Interviewer: What surface of the target, a viral ankyrin, does this nanobody cover?

Designer: A patch of helices and neighbouring loops, with both hydrophobic and polar side chains. All structures and outcomes here are computed from models of the interface, not measured.

Interviewer: The target sequence is: MESFVIGQVFGDRNDRGDNFLHDICHHGCLSLLIRAWQWLDQTHNPLLQQFNYEGYQCVHIVARHHRGQKAVQLLEVLMELGADLNTPDRTSGSTALHLAVTYQDYELVTWMCQETSVNLEACDFSRLKAYQVAWKRNDLKMMDIFKKYHADCDQPYSSDSESEN

The starting nanobody is: EVQLVESGGGLVKPGGSLRLSCAASGFTFSSYRMAWFRQAPGKEREFVSAIGRYGIKRYARSVKGRFTISRDNAKNSLYLQMNSLRAEDTAVYYCAATKGPRFSEETSEYDYWGQGTLVTVSS

Predicted starting complex, target first:
Amino acid sequence: MESFVIGQVFGDRNDRGDNFLHDICHHGCLSLLIRAWQWLDQTHNPLLQQFNYEGYQCVHIVARHHRGQKAVQLLEVLMELGADLNTPDRTSGSTALHLAVTYQDYELVTWMCQETSVNLEACDFSRLKAYQVAWKRNDLKMMDIFKKYHADCDQPYSSDSESEN
Amino acid sequence: EVQLVESGGGLVKPGGSLRLSCAASGFTFSSYRMAWFRQAPGKEREFVSAIGRYGIKRYARSVKGRFTISRDNAKNSLYLQMNSLRAEDTAVYYCAATKGPRFSEETSEYDYWGQGTLVTVSS
């Protein structure tokens, strides 16, 4: 009975397709996120794996809406809950790392590069690695972070003169 | 110098309970993920349970529902409450610590290890 009621509450989605965990991650309430785990099966958390209608899991929402240490803490809790930071969103194929680069979140990117489970070589739908997103934006500080952590720093492939080989 | 010192092991009958403790020193305990592993004679060291910096807990399938991991950051201590013990729980139990932000069941991912405490479950 209590499981049925909990399942209905956590199954509800708003107009953006956000579930309960998406809403917590939008708000950025760390303590509520940790408490929500008390209600969910440790080995099965379908809410954590759901995409909203914009194509985002919780990890993408955090990278889009929070910065620096707050974003790091939220992602650490999500990883402890079983989230995969490497999951591409369904809109652009962006991982949380790509999004962190896009929003110039140097602290978050530094932390992600230190995290061994993060795939620095993942490509979005445009076949760009997160480093290459930084390169196209001329974000030299971001590029230096990736170089420090031995990411493959090849420039993106192009049909222009640089790719004539 | 980092030290992890396990205690609380001993001989117990099947169905009994034990509580293991691990006292930590030489590092900032609250910033580490903590785990218990065990090694039975002739077997590889295997994952038992882990607890993150924010208190999120993981358990091997074989112990889930019987064992409870906990930590007390004020006392720099990790605990494992073992209930409903079975003969197959007989092993040396090890405390382990890692600075990494994610759980791992792989021994190679842990930075520091204790010496172990023996748990024997026997009639």

Numbering is sequential along each chain, and the template means the best design so far. The first step makes R53→L and Y54→R in the binder's CDR2, whose contacts are unknown because the start has no reliable pose. How does the variant rank?

Designer: Below the start, in the prediction. It has no reliable pose either, so contacts cannot explain the drop.

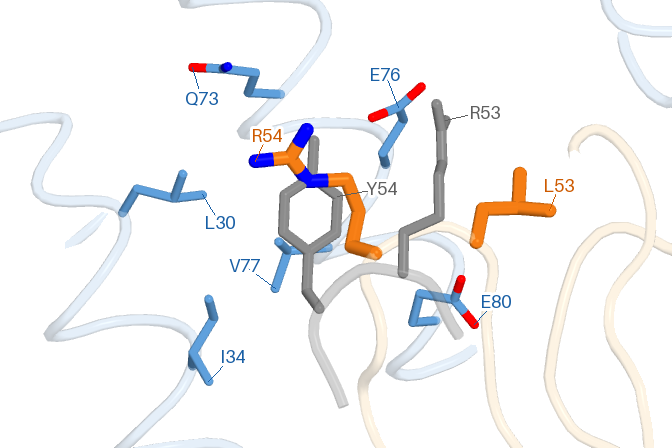
Binder replacements R53→L and Y54→R near target I34, E76 and E80, with old side chains gray, new ones orange and target residues blue. Only one of the repeated predictions is pictured each time, with dashes for its possible hydrogen bonds; some don't hold up in repeat predictions, and the text doesn't count them.

Interviewer: At the same positions, do R53→T and Y54→V weaken or strengthen binding?

Designer: They weaken predicted binding, again without a trustworthy pose to say why. The start remains the template.

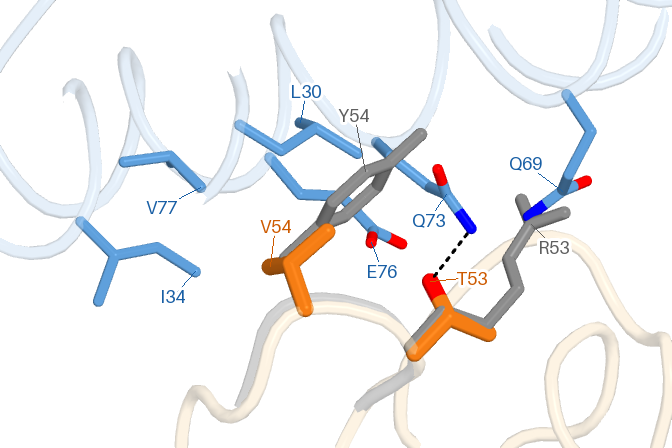
R53→T and Y54→V near target I34, E76 and V77, with the old binder laid onto the new pose.

Interviewer: Binder K57, also in CDR2, has no known contacts. Is K57→P harmful or helpful to the complex?

Designer: Very helpful, by prediction, and it enters the template. A credible pose appears, with binder P57 against target W37. Proline may stiffen the loop while offering the indole a nonpolar ring.

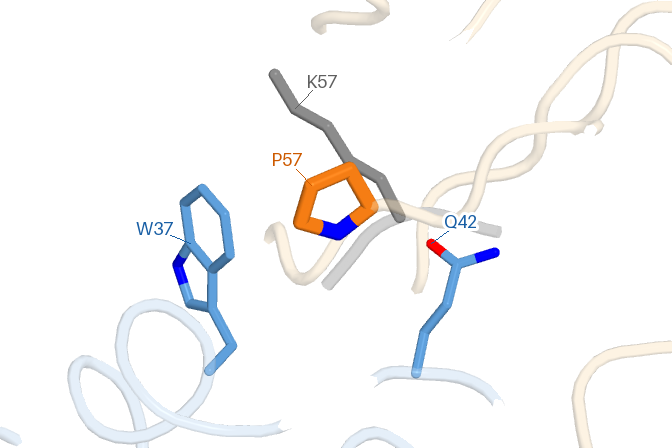
K57→P beside target W37 and Q42.

Interviewer: In that pose, binder I56 rests against target W37, E80 and L81. Does I56→R raise, lower or preserve binding?

Designer: It sharply lowers predicted binding, and the pose becomes uncertain. A long, charged side chain probably suits this largely hydrophobic spot poorly.

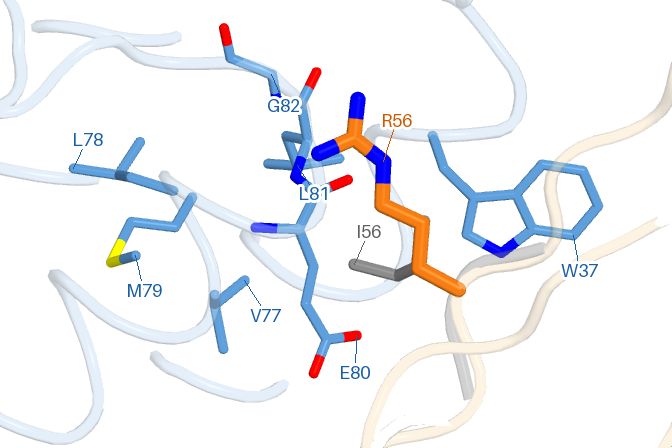
I56→R laid onto the earlier pose, near target W37, E80 and L81.

Interviewer: Binder R58 touches target Q42 and hydrogen-bonds to the backbones of target Q42 and E80. Would R58→S with I56→F give a stronger or weaker binder?

Designer: Much weaker, as modelled, with no dependable pose. Serine may fall short of those backbones, or phenylalanine may crowd the isoleucine's site.

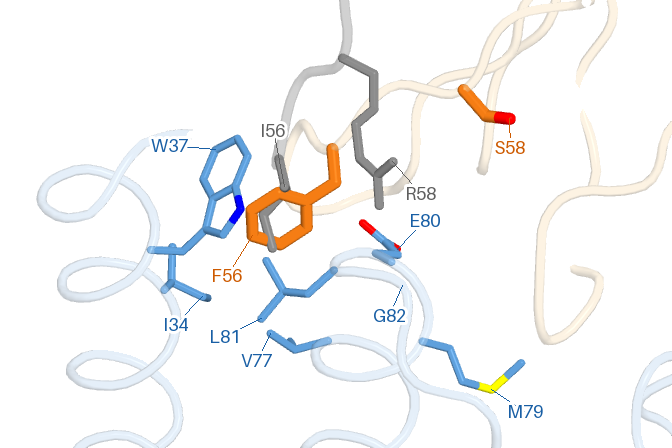
I56→F and R58→S near target W37, E80 and L81.

Interviewer: Binder Y54 lies against target I34, E76, V77 and E80, hydrogen-bonding to E76 and, through its own backbone, to E80. Binder P101, in CDR3, touches target S117. Where does Y54→L with P101→S rank?

Designer: Far below the template, with no clear predicted placement. Losing tyrosine's ring and hydroxyl is a plausible cause, though the serine could contribute.

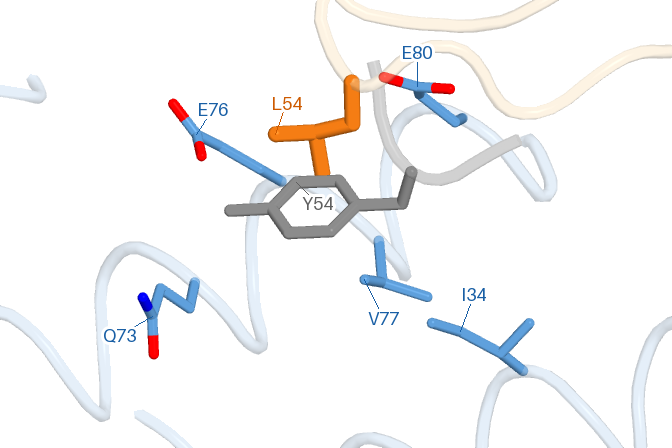
Y54→L among target I34, E76, V77 and E80.

Interviewer: Binder G52 only grazes target E80. Does G52→L, with I56→Q at the contact with target W37 and L81, weaken or strengthen binding?

Designer: It greatly weakens computed binding and leaves the pose unresolved. Glutamine may be too polar there, and leucine may need room that glycine does not.

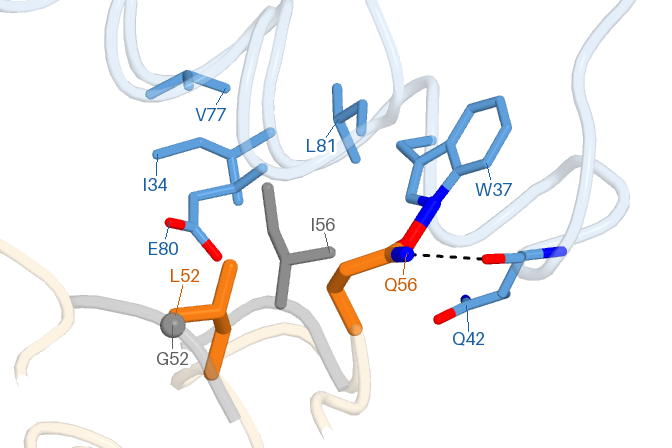
G52→L and I56→Q near target W37, E80 and L81.

Interviewer: G52→P changes that glycine too, while P57→S replaces the ring lying on target W37. Is the pair harmful or helpful?

Designer: Very harmful in the model, which no longer settles on a pose. Both replacements alter backbone freedom, so either could reshape CDR2.

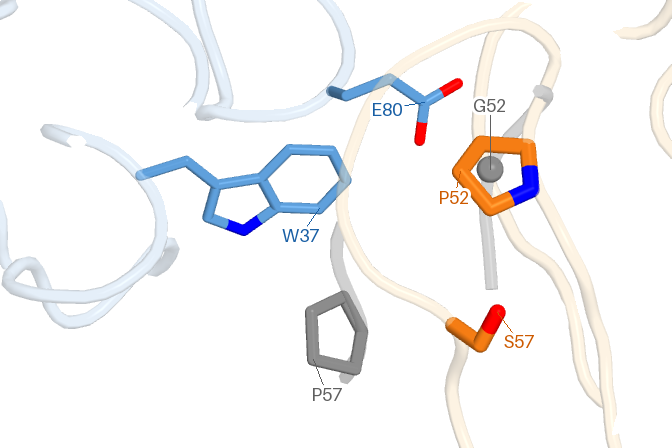
G52→P and P57→S with target W37 and E80.

Interviewer: Y54→T and R58→H replace side chains that hydrogen-bond to target E76 and the target backbone, respectively. Is binding raised, lowered or preserved?

Designer: Predicted binding falls steeply. No new contacts can be trusted, but the shorter side chains may fail to reach those partners.

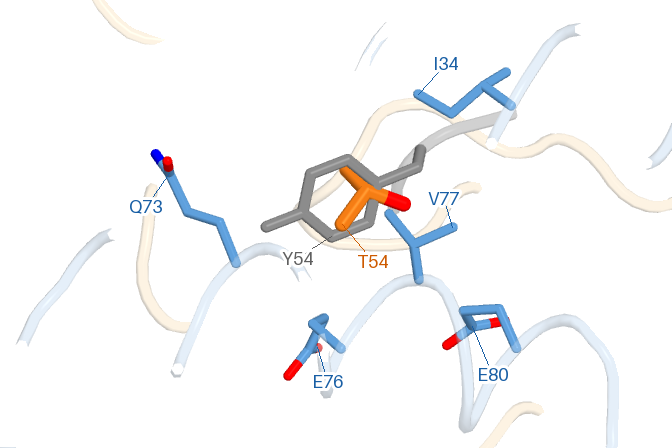
Y54→T near target I34, E76 and V77.

Interviewer: Binder Y59 hydrogen-bonds through its backbone to target Q42. Would Y59→F, with I56→H beside target W37, make a stronger or weaker binder?

Designer: A far weaker one is expected, and its placement is unclear. Phenylalanine keeps the same backbone groups, so I suspect the polar histidine, though this pair cannot establish that.

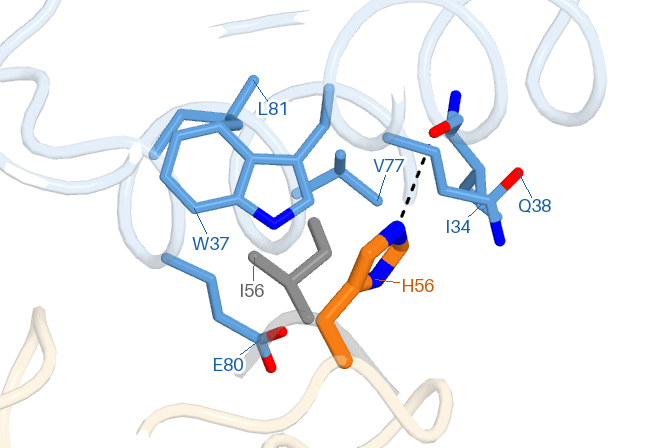
I56→H near target W37, E80 and L81.

Interviewer: Binder G55 just brushes target E80. How does G55→Y rank against the template?

Designer: Below it, as computed. The tyrosine also only brushes target E80, so contacts do not explain the loss. Perhaps the loop needs glycine's flexibility.

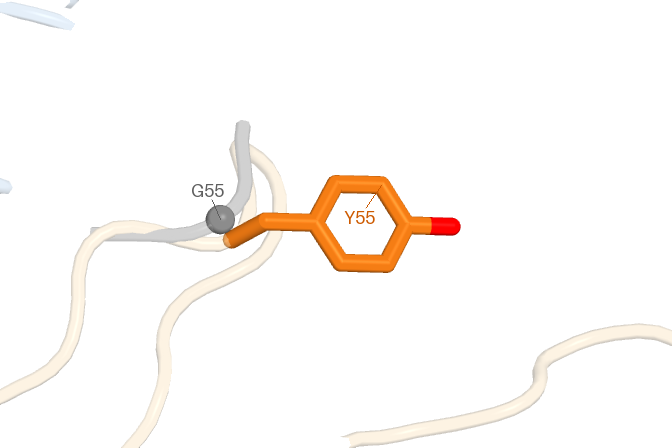
G55→Y, with no target residue close enough to be drawn.

Interviewer: G52→Y replaces the glycine skimming target E80, and Y54→N the ring against target I34 and V77. Do they weaken or strengthen binding?

Designer: They severely weaken modelled binding, with no convincing pose. Added bulk at binder position 52 or lost packing at 54 could be responsible.

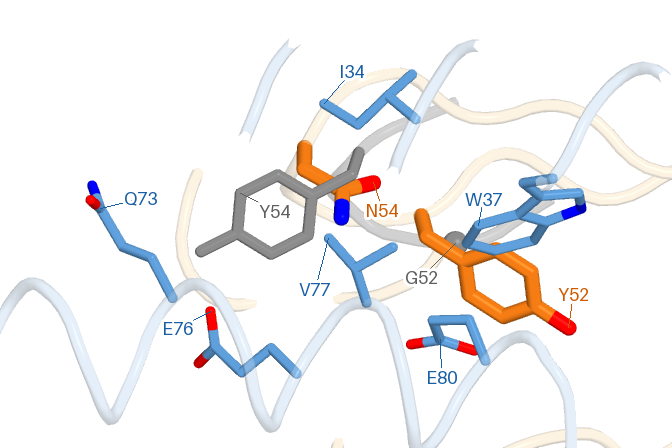
G52→Y and Y54→N near target I34, V77 and E80.

Interviewer: Take Y54→N alone, replacing that same ring. Does it raise, lower or preserve binding?

Designer: It lowers predicted binding greatly, and suffices to leave the pose in doubt. Asparagine can hydrogen-bond, but probably cannot cover the helical surface as tyrosine does.

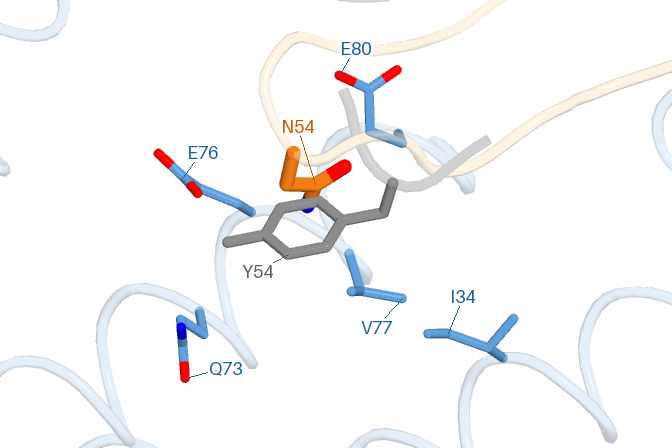
Y54→N among target I34, E76, V77 and E80.

Interviewer: And what does I56→N do to binding, where the isoleucine meets target W37, E80 and L81?

Designer: It lowers it sharply in the prediction, with no secure pose. Asparagine is near isoleucine in size, which suggests that hydrophobic character matters here.

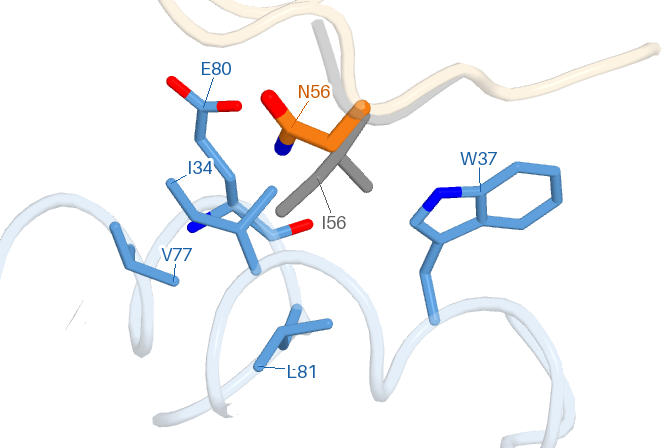
I56→N laid onto the earlier pose, near target W37, E80 and L81.

Interviewer: Binder R53 forms a salt bridge with target E76 and a backbone hydrogen bond to target E80, while binder P101 touches target S117. Would R53→S with P101→F give a stronger or weaker binder?

Designer: Stronger, by prediction, and both join the template. Binder S53 loses the salt bridge but keeps the backbone bond and adds another hydrogen bond to target E80. Binder F101 lies against target E76, M79 and E80. The extra bond, the aromatic packing or both may account for the gain.

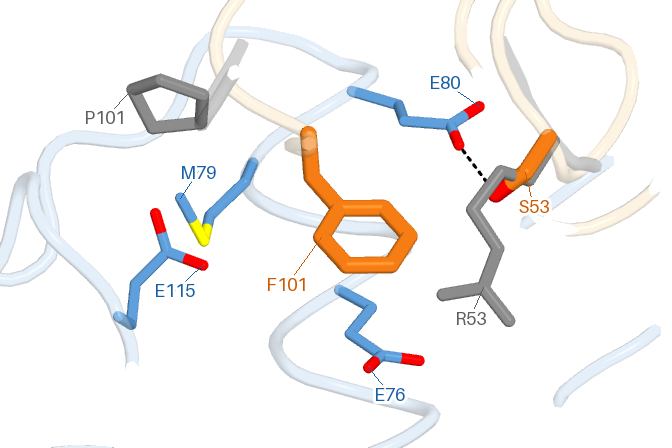
R53→S and P101→F near target E76, M79 and E80, with the old binder laid onto the new pose.

Interviewer: Binder I56 now touches target I34 as well. How does I56→F rank when combined with F101→T, replacing the ring on target M79?

Designer: Far below the new template in the model, and without a reliable pose. Phenylalanine may fit poorly at binder position 56, while threonine offers less packing surface at 101.

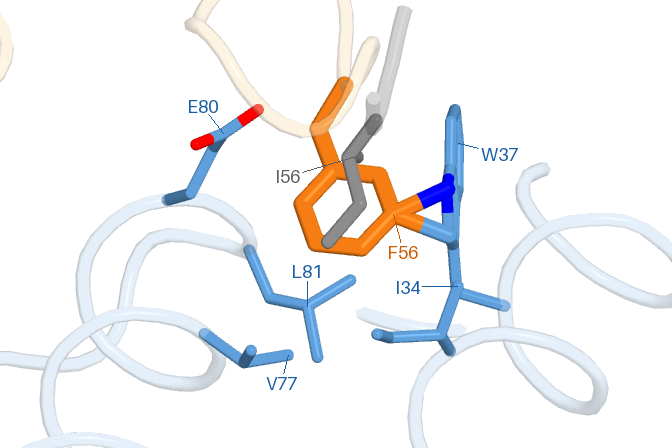
I56→F near target I34, W37 and L81.

Interviewer: Binder G52 still skims target E80, and binder I56 sits against target I34, W37, E80 and L81. Do G52→K and I56→L weaken or strengthen binding?

Designer: They greatly weaken predicted binding, and the pose shifts. Binder K52 and R58 form salt bridges with target E76 and E80, respectively, and binder L56 meets target E76, V77 and E80. Binder Y54 trades packing against target E76 for L30, and binder F101 reaches target W111. Binder S53 loses both bonds to target E80. The new contacts apparently cannot make up for the old fit.

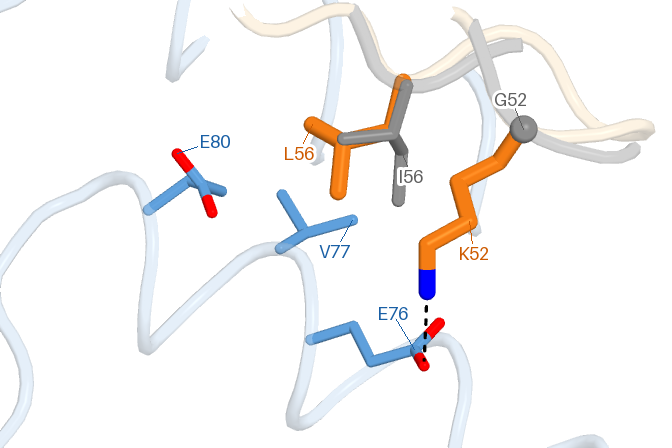
G52→K and I56→L near target E76, V77 and E80, with the old binder laid onto the new pose.

Interviewer: Which design ranks highest overall?

Designer: The one carrying R53→S, K57→P and P101→F. It is predicted to bind far better than the start, with moderate confidence in its interface.

Its sequence is: EVQLVESGGGLVKPGGSLRLSCAASGFTFSSYRMAWFRQAPGKEREFVSAIGSYGIPRYARSVKGRFTISRDNAKNSLYLQMNSLRAEDTAVYYCAATKGFRFSEETSEYDYWGQGTLVTVSS

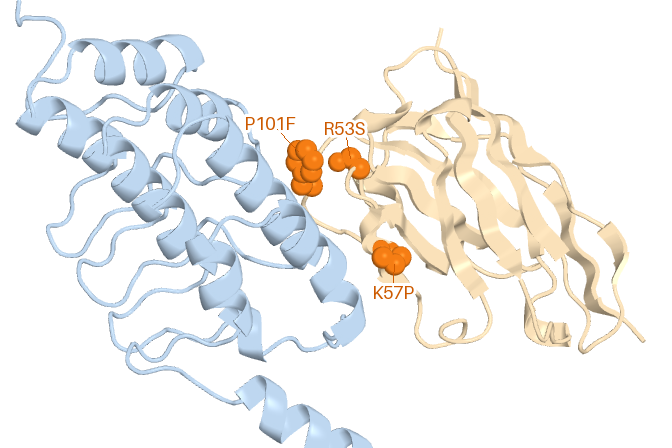
The whole final complex, with the target pale blue, the binder pale orange and side chains that differ from the start as orange spheres.

Interviewer: What does this target want from a binder?

Designer: The predictions favor an interface carried mainly by CDR2. The clearest preferences are tyrosine at binder position 54, covering target I34 and V77 and bonding to E76, and a compact hydrophobic isoleucine at 56, against target I34, W37 and L81. Proline at binder position 57 adds a ring on target W37.

They also favor, as a pair, a small hydrogen-bonding serine at binder position 53 facing target E80 and an aromatic ring at 101 over target M79. Binder R58 bonds to the backbone of target E80, and the backbone of binder Y59 to target Q42, though neither is changed alone.

The models disfavor polar or charged side chains at binder position 56, smaller nonaromatic ones at 54, and tyrosine in place of glycine at 55. Keeping binder G52 also looks safer, although that evidence comes only from paired replacements.